Substitutions in a helical minibinder against ribonuclease VapC

The starting design was a 72-residue minibinder that lay with its second and third helices against the ribonuclease VapC from Actinomycetes. All structures and outcomes described here were computational predictions, untested by experiment.

Target sequence: MNDRYLIDKSALARYPKPAVRAVIDPLHNAGLLAVCGAVELEILHSARSKADAERIRDEMRGFDWLPTPDEAWDRALDVQTRLITVGNWKALSVSDLVIAATAERHGATVLHYDGDYDMIAGVTGQPTRWVVSPGTAD

Starting design: MLEILSKFSYDEIKKLQKIFKKFLNKVFDKIEEKLEGNGSSEEKTKFRYLARKIIKFLRRIFNAAAERAAKR

The two are predicted to dock like this:
Amino acid sequence: MNDRYLIDKSALARYPKPAVRAVIDPLHNAGLLAVCGAVELEILHSARSKADAERIRDEMRGFDWLPTPDEAWDRALDVQTRLITVGNWKALSVSDLVIAATAERHGATVLHYDGDYDMIAGVTGQPTRWVVSPGTAD
Amino acid sequence: MLEILSKFSYDEIKKLQKIFKKFLNKVFDKIEEKLEGNGSSEEKTKFRYLARKIIKFLRRIFNAAAERAAKR
């Protein structure tokens, strides 16, 4: 286990809220925040123009990069199967499964604002962290 | 670099940090453009990691200098 956080889009999207900035900014300044391909794809998908995409790409360089190897894909599929077995599969985002598996493989904590990560952690036991308490940054 | 930055105020260090980050990102954008056209997958991956390490390292240096200046 290391002290790095893989930050999910659900936390990044709430950055304009002061309580969220108070958590994200110290972690970013300490160099403890990372992204992976799934997170970056989702954030870049939201770009409103070519110039906005360039700005976002520049900002993403401020984060560490965590690769998603085949083993993380295999793990994500295994976790999905286990969630199907216990009847919880309908609420799952595909990207959340991949992000969680990537974080688990690299020993990083998922930093998020999305209850799906509580569900995933119930299966894997991996560390996940709400960026702020649930219900306080809706 | 830290010794040179010790000559500047907190506000000056933060301003320099913004300028330097902007310049580096322009350079990195150009290098990535060339790699998109001519680079192997290995070269692209190595550069992605290198650029992020450089940005992270410089953030540590500028933040340390700014913290020192704030204590003066």
């Amino acid at each position: 286990m290391n002290d790095r956080y893989l930050i999910d889009k659900s936390a990044l999207a709430r950055y304009p809220k002061p309580a969220v900035r108070a958590v994200i900014d110290p972690l970013h300044n300490a160099g403890l925040l990372a992204v992976c391909g799934a997170v970056e794809l989702e954030i870049l998908h939201s770009a409103r123009s070519k110039a906005d995409a360039e700005r976002i790409r520049d900002e993403m360089r401020g984060f560490d990069w965590l690769p998603t190897p085949d083993e993380a894909w295999d793990r994500a599929l295994d976790v999905q199967t286990r969630l199907i077995t216990v009847g919880n599969w309908k609420a799952l985002s595909v990207s959340d499964l991949v992000i969680a598996a990537t974080a688990e493989r690299h020993g990083a904590t998922v930093l998020h604002y999305d209850g799906d990560y509580d569900m995933i952690a119930g299966v894997t036991g991996q560390p996940t962290r709400w960026v702020v308490s649930p219900g306080t940054a809706d | 670099m830290l010794e040179i930055l010790s000559k500047f105020s907190y506000d000056e260090i933060k301003k320099l940090q913004k300028i330097f980050k902007k310049f580096l990102n322009k350079v990195f954008d150009k290098i990535e453009e060339k790699l998109e056209g001519n680079g192997s997958s290995e070269e692209k991956t190595k550069f992605r990691y290198l650029a992020r390490k450089i940005i992270k390292f410089l953030r540590r240096i500028f933040n340390a200098a700014a913290e020192r200046a704030a204590k003066r």

On helix 2, Asn25, Phe28, Asp29 and Glu32 gathered around target Arg61, while Lys21 paired with target Glu59. On helix 3, Arg48, Tyr49 and Arg52 rested against target Trp65, and Lys56 and Arg59 reached toward target Gly31 and His28. Each variant was made from, and compared with, the best design so far, the incumbent.

1. Tyr49Phe and Lys56Ala altered a ring resting on target Trp65 and a lysine that hydrogen-bonded to the target's Gly31 backbone and paired with its Asp64. The variant was predicted to bind worse. It could not be placed reliably, but losing the lysine's polar contacts was a plausible cost.

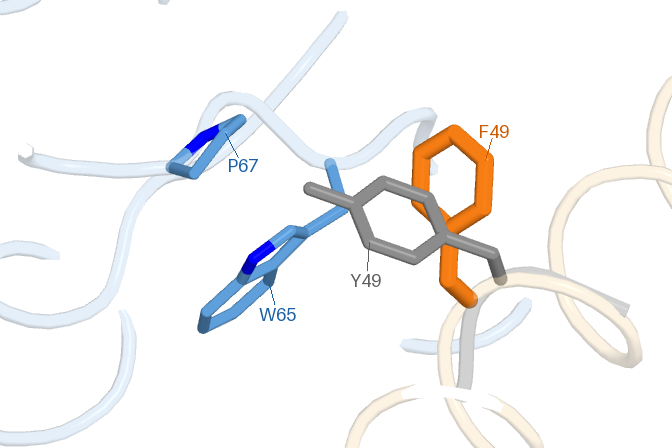
Tyr49Phe is shown with the old side chain in gray, the new one in orange, and target Trp65 and Pro67 in blue. Here and below, any dashes link polar atoms that lie close in one sampled model; the text goes by what most predictions agree on, which may be fewer bonds.

2. Tyr49Gln and Arg52His replaced two neighbours of target Trp65; the arginine also engaged target Glu40, Arg61 and the Met60 and Phe63 backbones. The pair was predicted to be harmless, without advantage, and was not kept. His52 preserved the backbone hydrogen bonds, Gln49 touched target Trp65 and Pro67, and binder Arg48 took over the Glu40 salt bridge, which probably compensated.

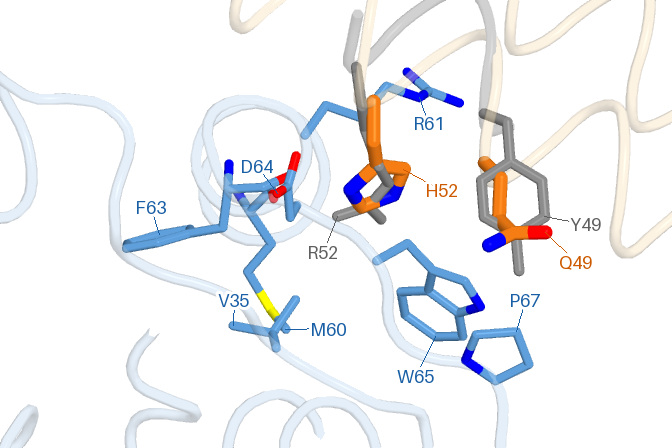
Arg52His and Tyr49Gln are shown with target Met60, Arg61, Phe63, Trp65 and Pro67.

3. Phe28Asp and Glu32Leu changed two partners of target Arg61, while Arg48Asn and Arg52Lys changed two of target Trp65. This variant was far inferior by the score and had no dependable pose. Stripping both a ring and a salt-bridge partner from Arg61 may have contributed.

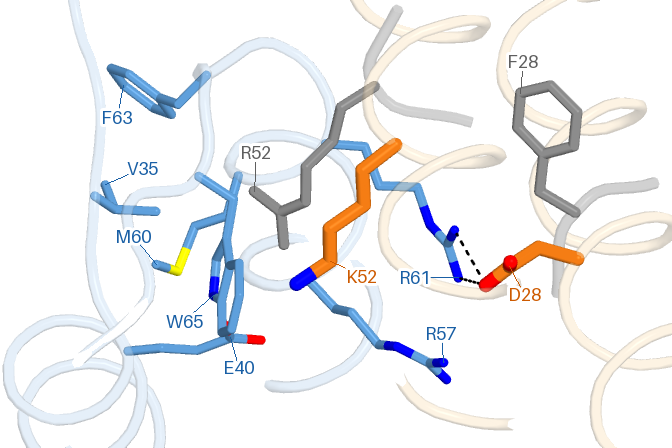
Arg52Lys and Phe28Asp are shown with target Glu40, Arg61 and Trp65.

4. Phe28Glu replaced the ring against target Arg61, and Arg52Tyr the hydrogen-bond donor to target Met60 and Phe63. Together they were predicted to weaken binding greatly. No convincing arrangement emerged; glutamate lacks a flat packing face, and tyrosine may have been the wrong shape for those backbone bonds.

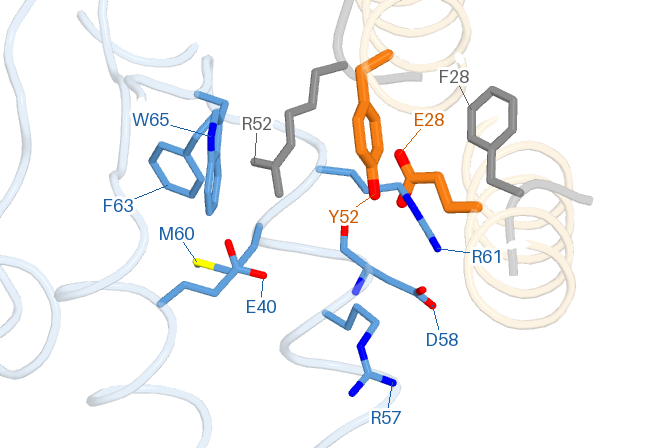
Arg52Tyr and Phe28Glu are laid onto the earlier design's pose beside target Glu40, Arg61 and Trp65.

5. Ile31Val and Phe57Glu, at positions without steady target contacts, accompanied Arg52His at the site bonded to target Glu40, Met60 and Phe63. The combination was predicted to be harmful, and its placement was uncertain. Because histidine had been tolerated in variant 2, suspicion fell on the other substitutions, which may have disturbed the binder's own packing.

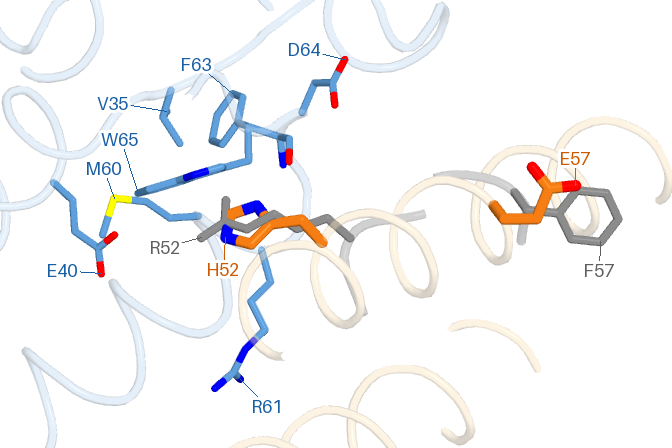
Arg52His and Phe57Glu are shown with target Glu40, Met60, Phe63 and Trp65.

6. Asp29Arg replaced an aspartate that paired with target Arg61 but sat near the like-charged target Asp58. With it came Arg52His, beside target Glu40 and Trp65, and Lys56Val, beside target Gly31 and Asp64. The variant was predicted to bind better and became the incumbent. Arg29 formed a salt bridge with Asp58, His52 kept the backbone bonds, binder Arg48 picked up Glu40, and Val56 settled against target Gly31, Phe63 and Asp64. Turning repulsion into attraction and adding nonpolar packing probably helped, though neither was isolated.

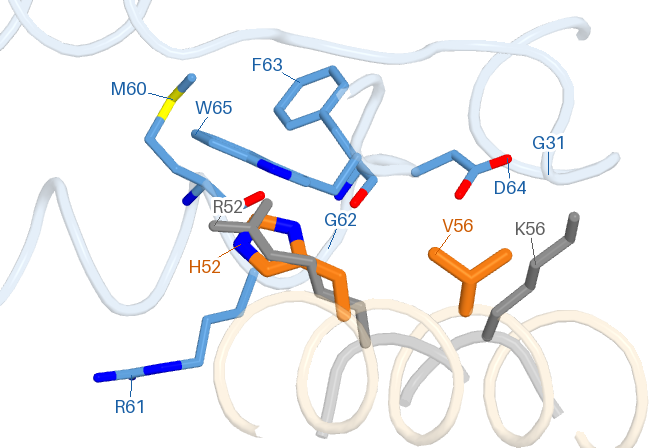
Arg52His and Lys56Val are shown with target Gly31, Met60, Phe63 and Asp64.

7. Glu36Ala changed a residue with no lasting target contact, and Ala51Ser one that grazed target Arg61. Superior by the score, this variant became the incumbent. Ser51 only brushed target Arg57 and Arg61. Binder Arg59 regained backbone hydrogen bonds to target His28 and Gly62, lost in variant 6, while binder Lys21 lost its salt bridge. These shifts did not clearly explain the gain.

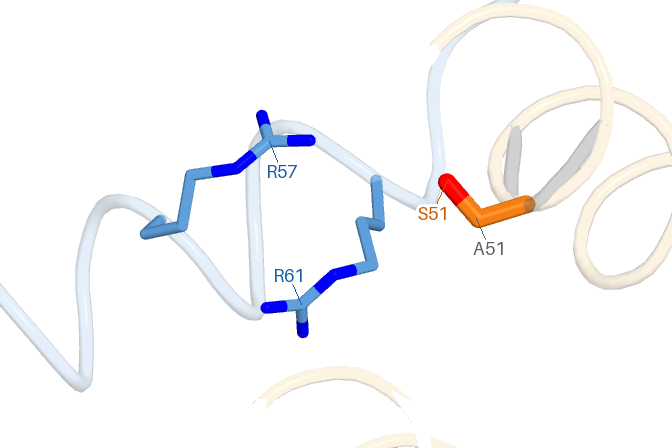
Ala51Ser is shown with target Arg57 and Arg61.

8. Ile19Lys, Tyr49Gln, Ile55Val and Asn63Ala came together. Ile19 had no steady partner, Tyr49 skimmed target Trp65, Ile55 leaned on target Arg61, and Asn63 hydrogen-bonded to the target's Asn29 backbone. The set was predicted to strengthen binding and was carried forward. Val55 stayed against Arg61, Ala63 rested on Asn29, and binder Arg59 traded its backbone bonds for hydrogen bonds to target His28 and Asn29. Smaller side chains may have let helix 3 seat better.

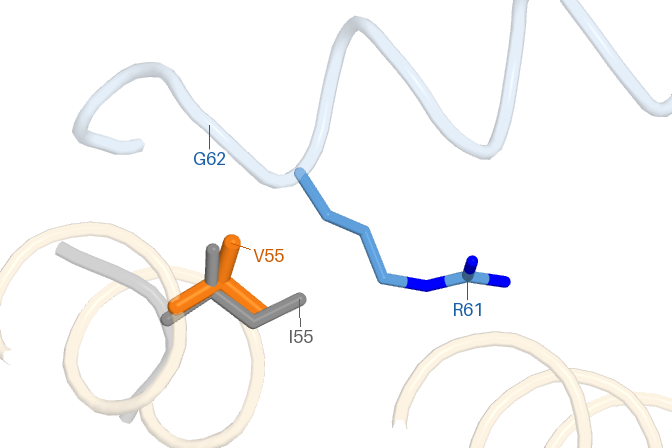
Ile55Val is shown with target Arg61 and Gly62.

9. Arg29Ile, Glu32Ala and Arg48Tyr replaced the respective salt-bridge partners of target Asp58, of target Arg57 and Arg61, and of target Glu40; Arg60Val changed a residue lying on target Ala30 and Gly31. The variant was predicted to bind much worse. It found no reliable pose, plausibly because so much charge pairing vanished at once.

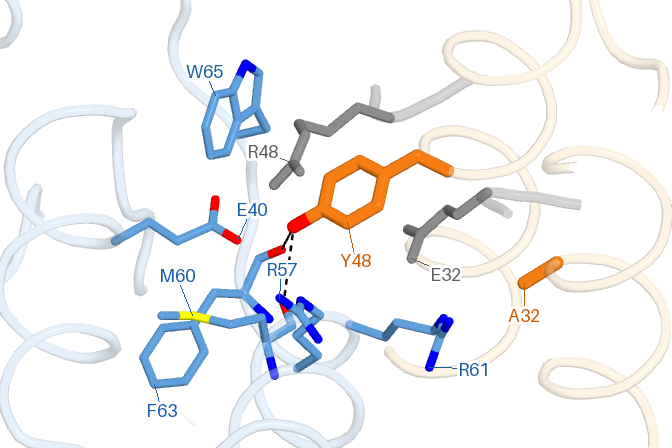
Arg48Tyr and Glu32Ala are shown with target Glu40, Arg57, Arg61 and Trp65.

10. Glu32Asp, Arg48Lys, Val56Leu and Arg59Lys altered residues whose target partners included Arg57, Glu40, Phe63 and His28, respectively. By the score, the result was markedly inferior. Asp32 reached target Arg61 but not Arg57, Leu56 lost contact with target Gly62 and Phe63, and Lys59 lacked the hydrogen bond to target Asn29, although Lys48 still paired with Glu40. Since every charge was conserved, length and shape apparently mattered too.

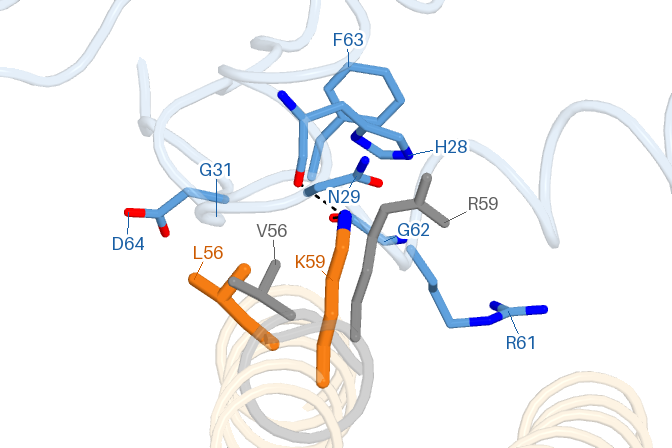
Val56Leu and Arg59Lys are shown with target His28, Asn29, Gly31 and Phe63.

11. Phe28Glu, Arg29Lys and Lys53Tyr changed partners of target Arg61, Asp58 and Asp64, respectively, and Val56Arg a residue nestled against target Gly31, Gly62 and Phe63. They were predicted to be very harmful, and no trustworthy pose was obtained. Loss of the ring and crowding at binder position 56 were both possible causes.

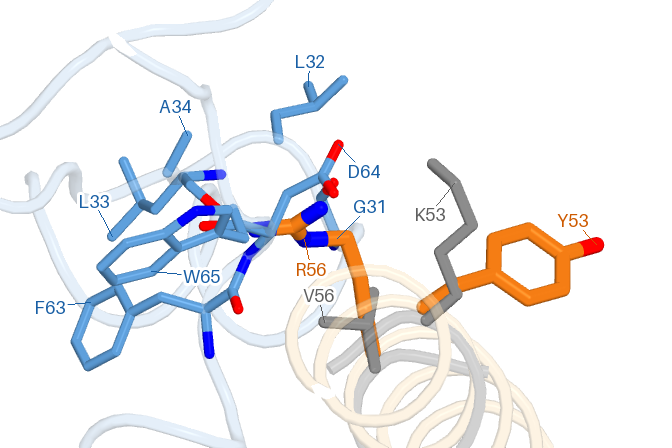
Val56Arg and Lys53Tyr are laid onto the earlier design's pose beside target Gly31, Phe63 and Asp64.

12. Phe28Ala and Val55Glu altered two residues flanking target Arg61, Arg29Tyr the partner of target Asp58, and Arg59Lys that of target His28 and Asn29. Binding was predicted to weaken sharply. Ala28 and Glu55 still touched Arg61 and Lys59 kept its hydrogen bonds, but Tyr29 lay against target Arg57 with no salt bridge. That loss and thinner nonpolar cover for Arg61 probably outweighed the contacts gained elsewhere.

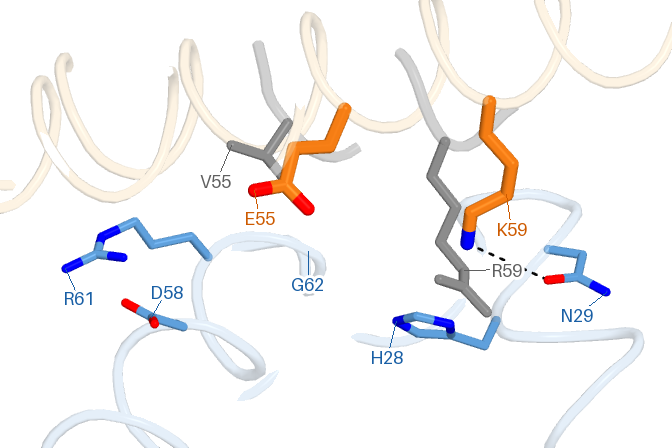
Arg59Lys and Val55Glu are shown with target His28, Asn29, Arg61 and Gly62.

13. Val27Glu and Phe57Glu put charges at two nonpolar positions without steady target contacts. The variant was inferior by the score. Neither glutamate engaged the target, yet binder Arg29 and His52 lost their packing against target Glu54 and Arg57, respectively. As in variant 5, an effect on the binder's fold seemed possible.

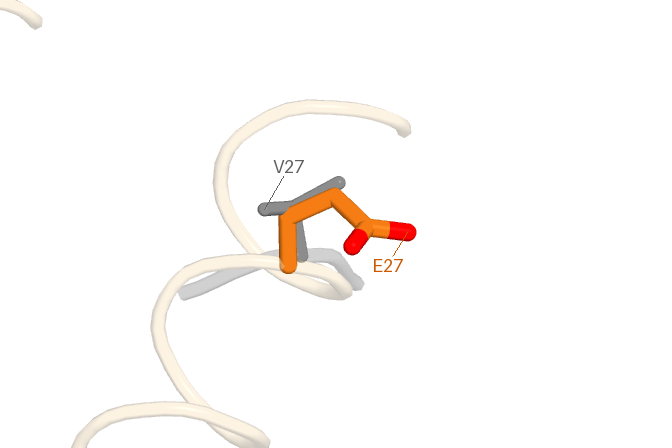
Val27Glu is shown with no target residue close enough to be drawn.

14. Phe28Tyr, Arg29Leu, Arg48Glu and Arg60Gln replaced residues touching target Arg61, Asp58, Glu40 and Gly31, respectively. This combination was predicted to bind far worse and could not be positioned with confidence. Leucine could not pair with Asp58, and Glu48 would probably have repelled Glu40.

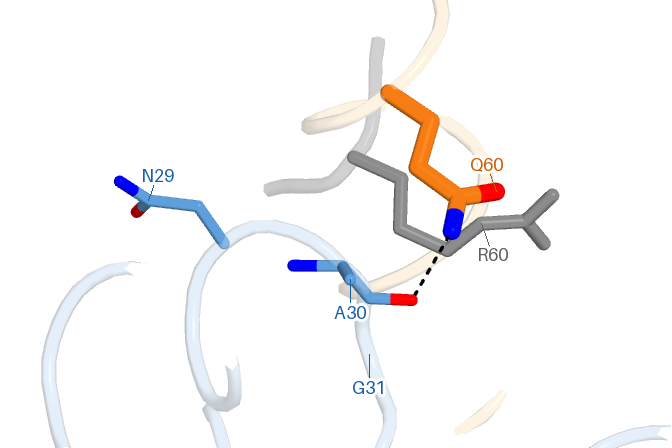
Arg60Gln is shown with target Asn29, Ala30 and Gly31.

15. Gln49Lys changed a residue lightly touching target Trp65 and Pro67, Val55Met one against target Arg61, and Val56Lys one against target Gly31, Gly62 and Phe63. The substitutions were predicted to be strongly harmful. Lys49 and Met55 made similar contacts to before, but Lys56 left Gly62 and Phe63 and paired with target Asp64 in place of binder Lys53. Packing thus seemed to have been surrendered for no net electrostatic gain.

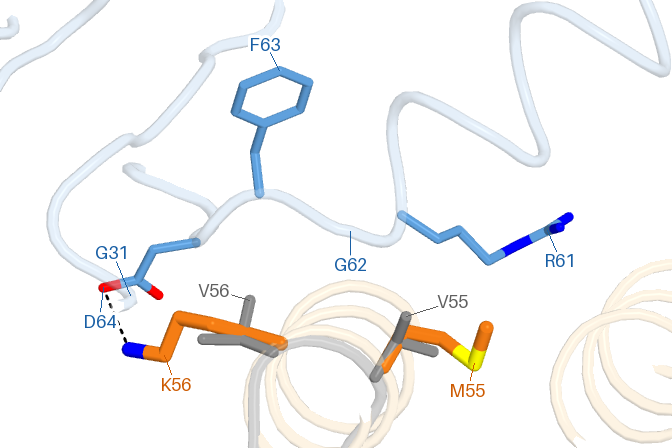
Val56Lys and Val55Met are shown with target Gly31, Arg61, Phe63 and Asp64.

16. Lys21Leu replaced the salt-bridge partner of target Glu59, while Lys34Tyr and Lys44Arg changed residues lacking steady contacts. The variant was about level by the score, so the incumbent stayed. None of the new side chains held on to the target, suggesting that the Glu59 bridge was dispensable, as exposed salt bridges often are.

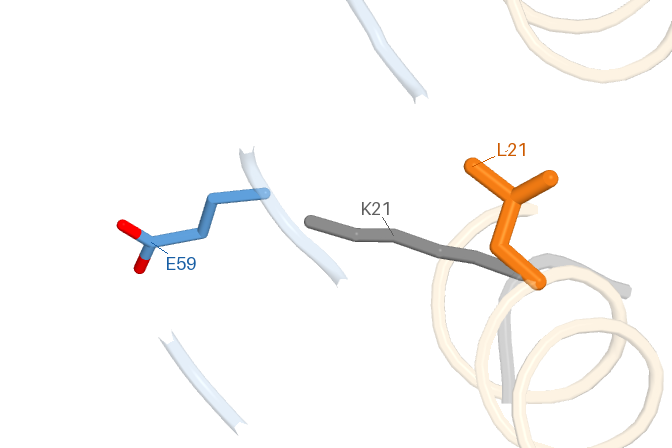
Lys21Leu is shown with target Glu59.

The best design overall was variant 8, which was predicted to bind far better than the start, with a confidently modelled interface. It carried Ile19Lys, Asp29Arg, Glu36Ala, Tyr49Gln, Ala51Ser, Arg52His, Ile55Val, Lys56Val and Asn63Ala.

Final design: MLEILSKFSYDEIKKLQKKFKKFLNKVFRKIEEKLAGNGSSEEKTKFRQLSHKIVVFLRRIFAAAAERAAKR

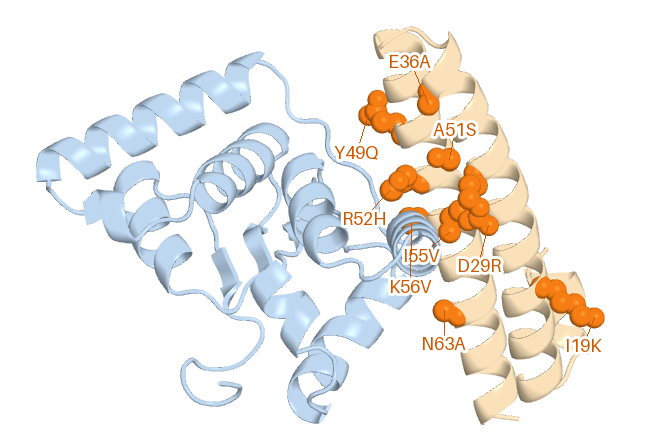
The final complex is shown with the target in pale blue, the binder in pale orange, and side chains that differ from the start as orange spheres.

Because substitutions always came in groups, preferences at single positions remained inferences. The predictions favored a binder that enclosed target Arg61 with an aromatic Phe28, a small nonpolar Val55 and a Glu32 long enough to reach target Arg57 as well. They favored arginines at binder positions 29 and 48, opposite target Asp58 and Glu40, and histidine or arginine at 52 to hydrogen-bond to the target's Met60 and Phe63 backbones beside Trp65. Further along helix 3, a compact Val56 suited target Gly31, Gly62 and Phe63, and Arg59 suited target His28 and Asn29. Binder positions 21 and 49 appeared more forgiving. The predictions disfavored combinations that removed the ring at 28, broke the central salt bridges, placed longer side chains at 56, or put acidic residues at nonpolar binder positions 27, 55 and 57.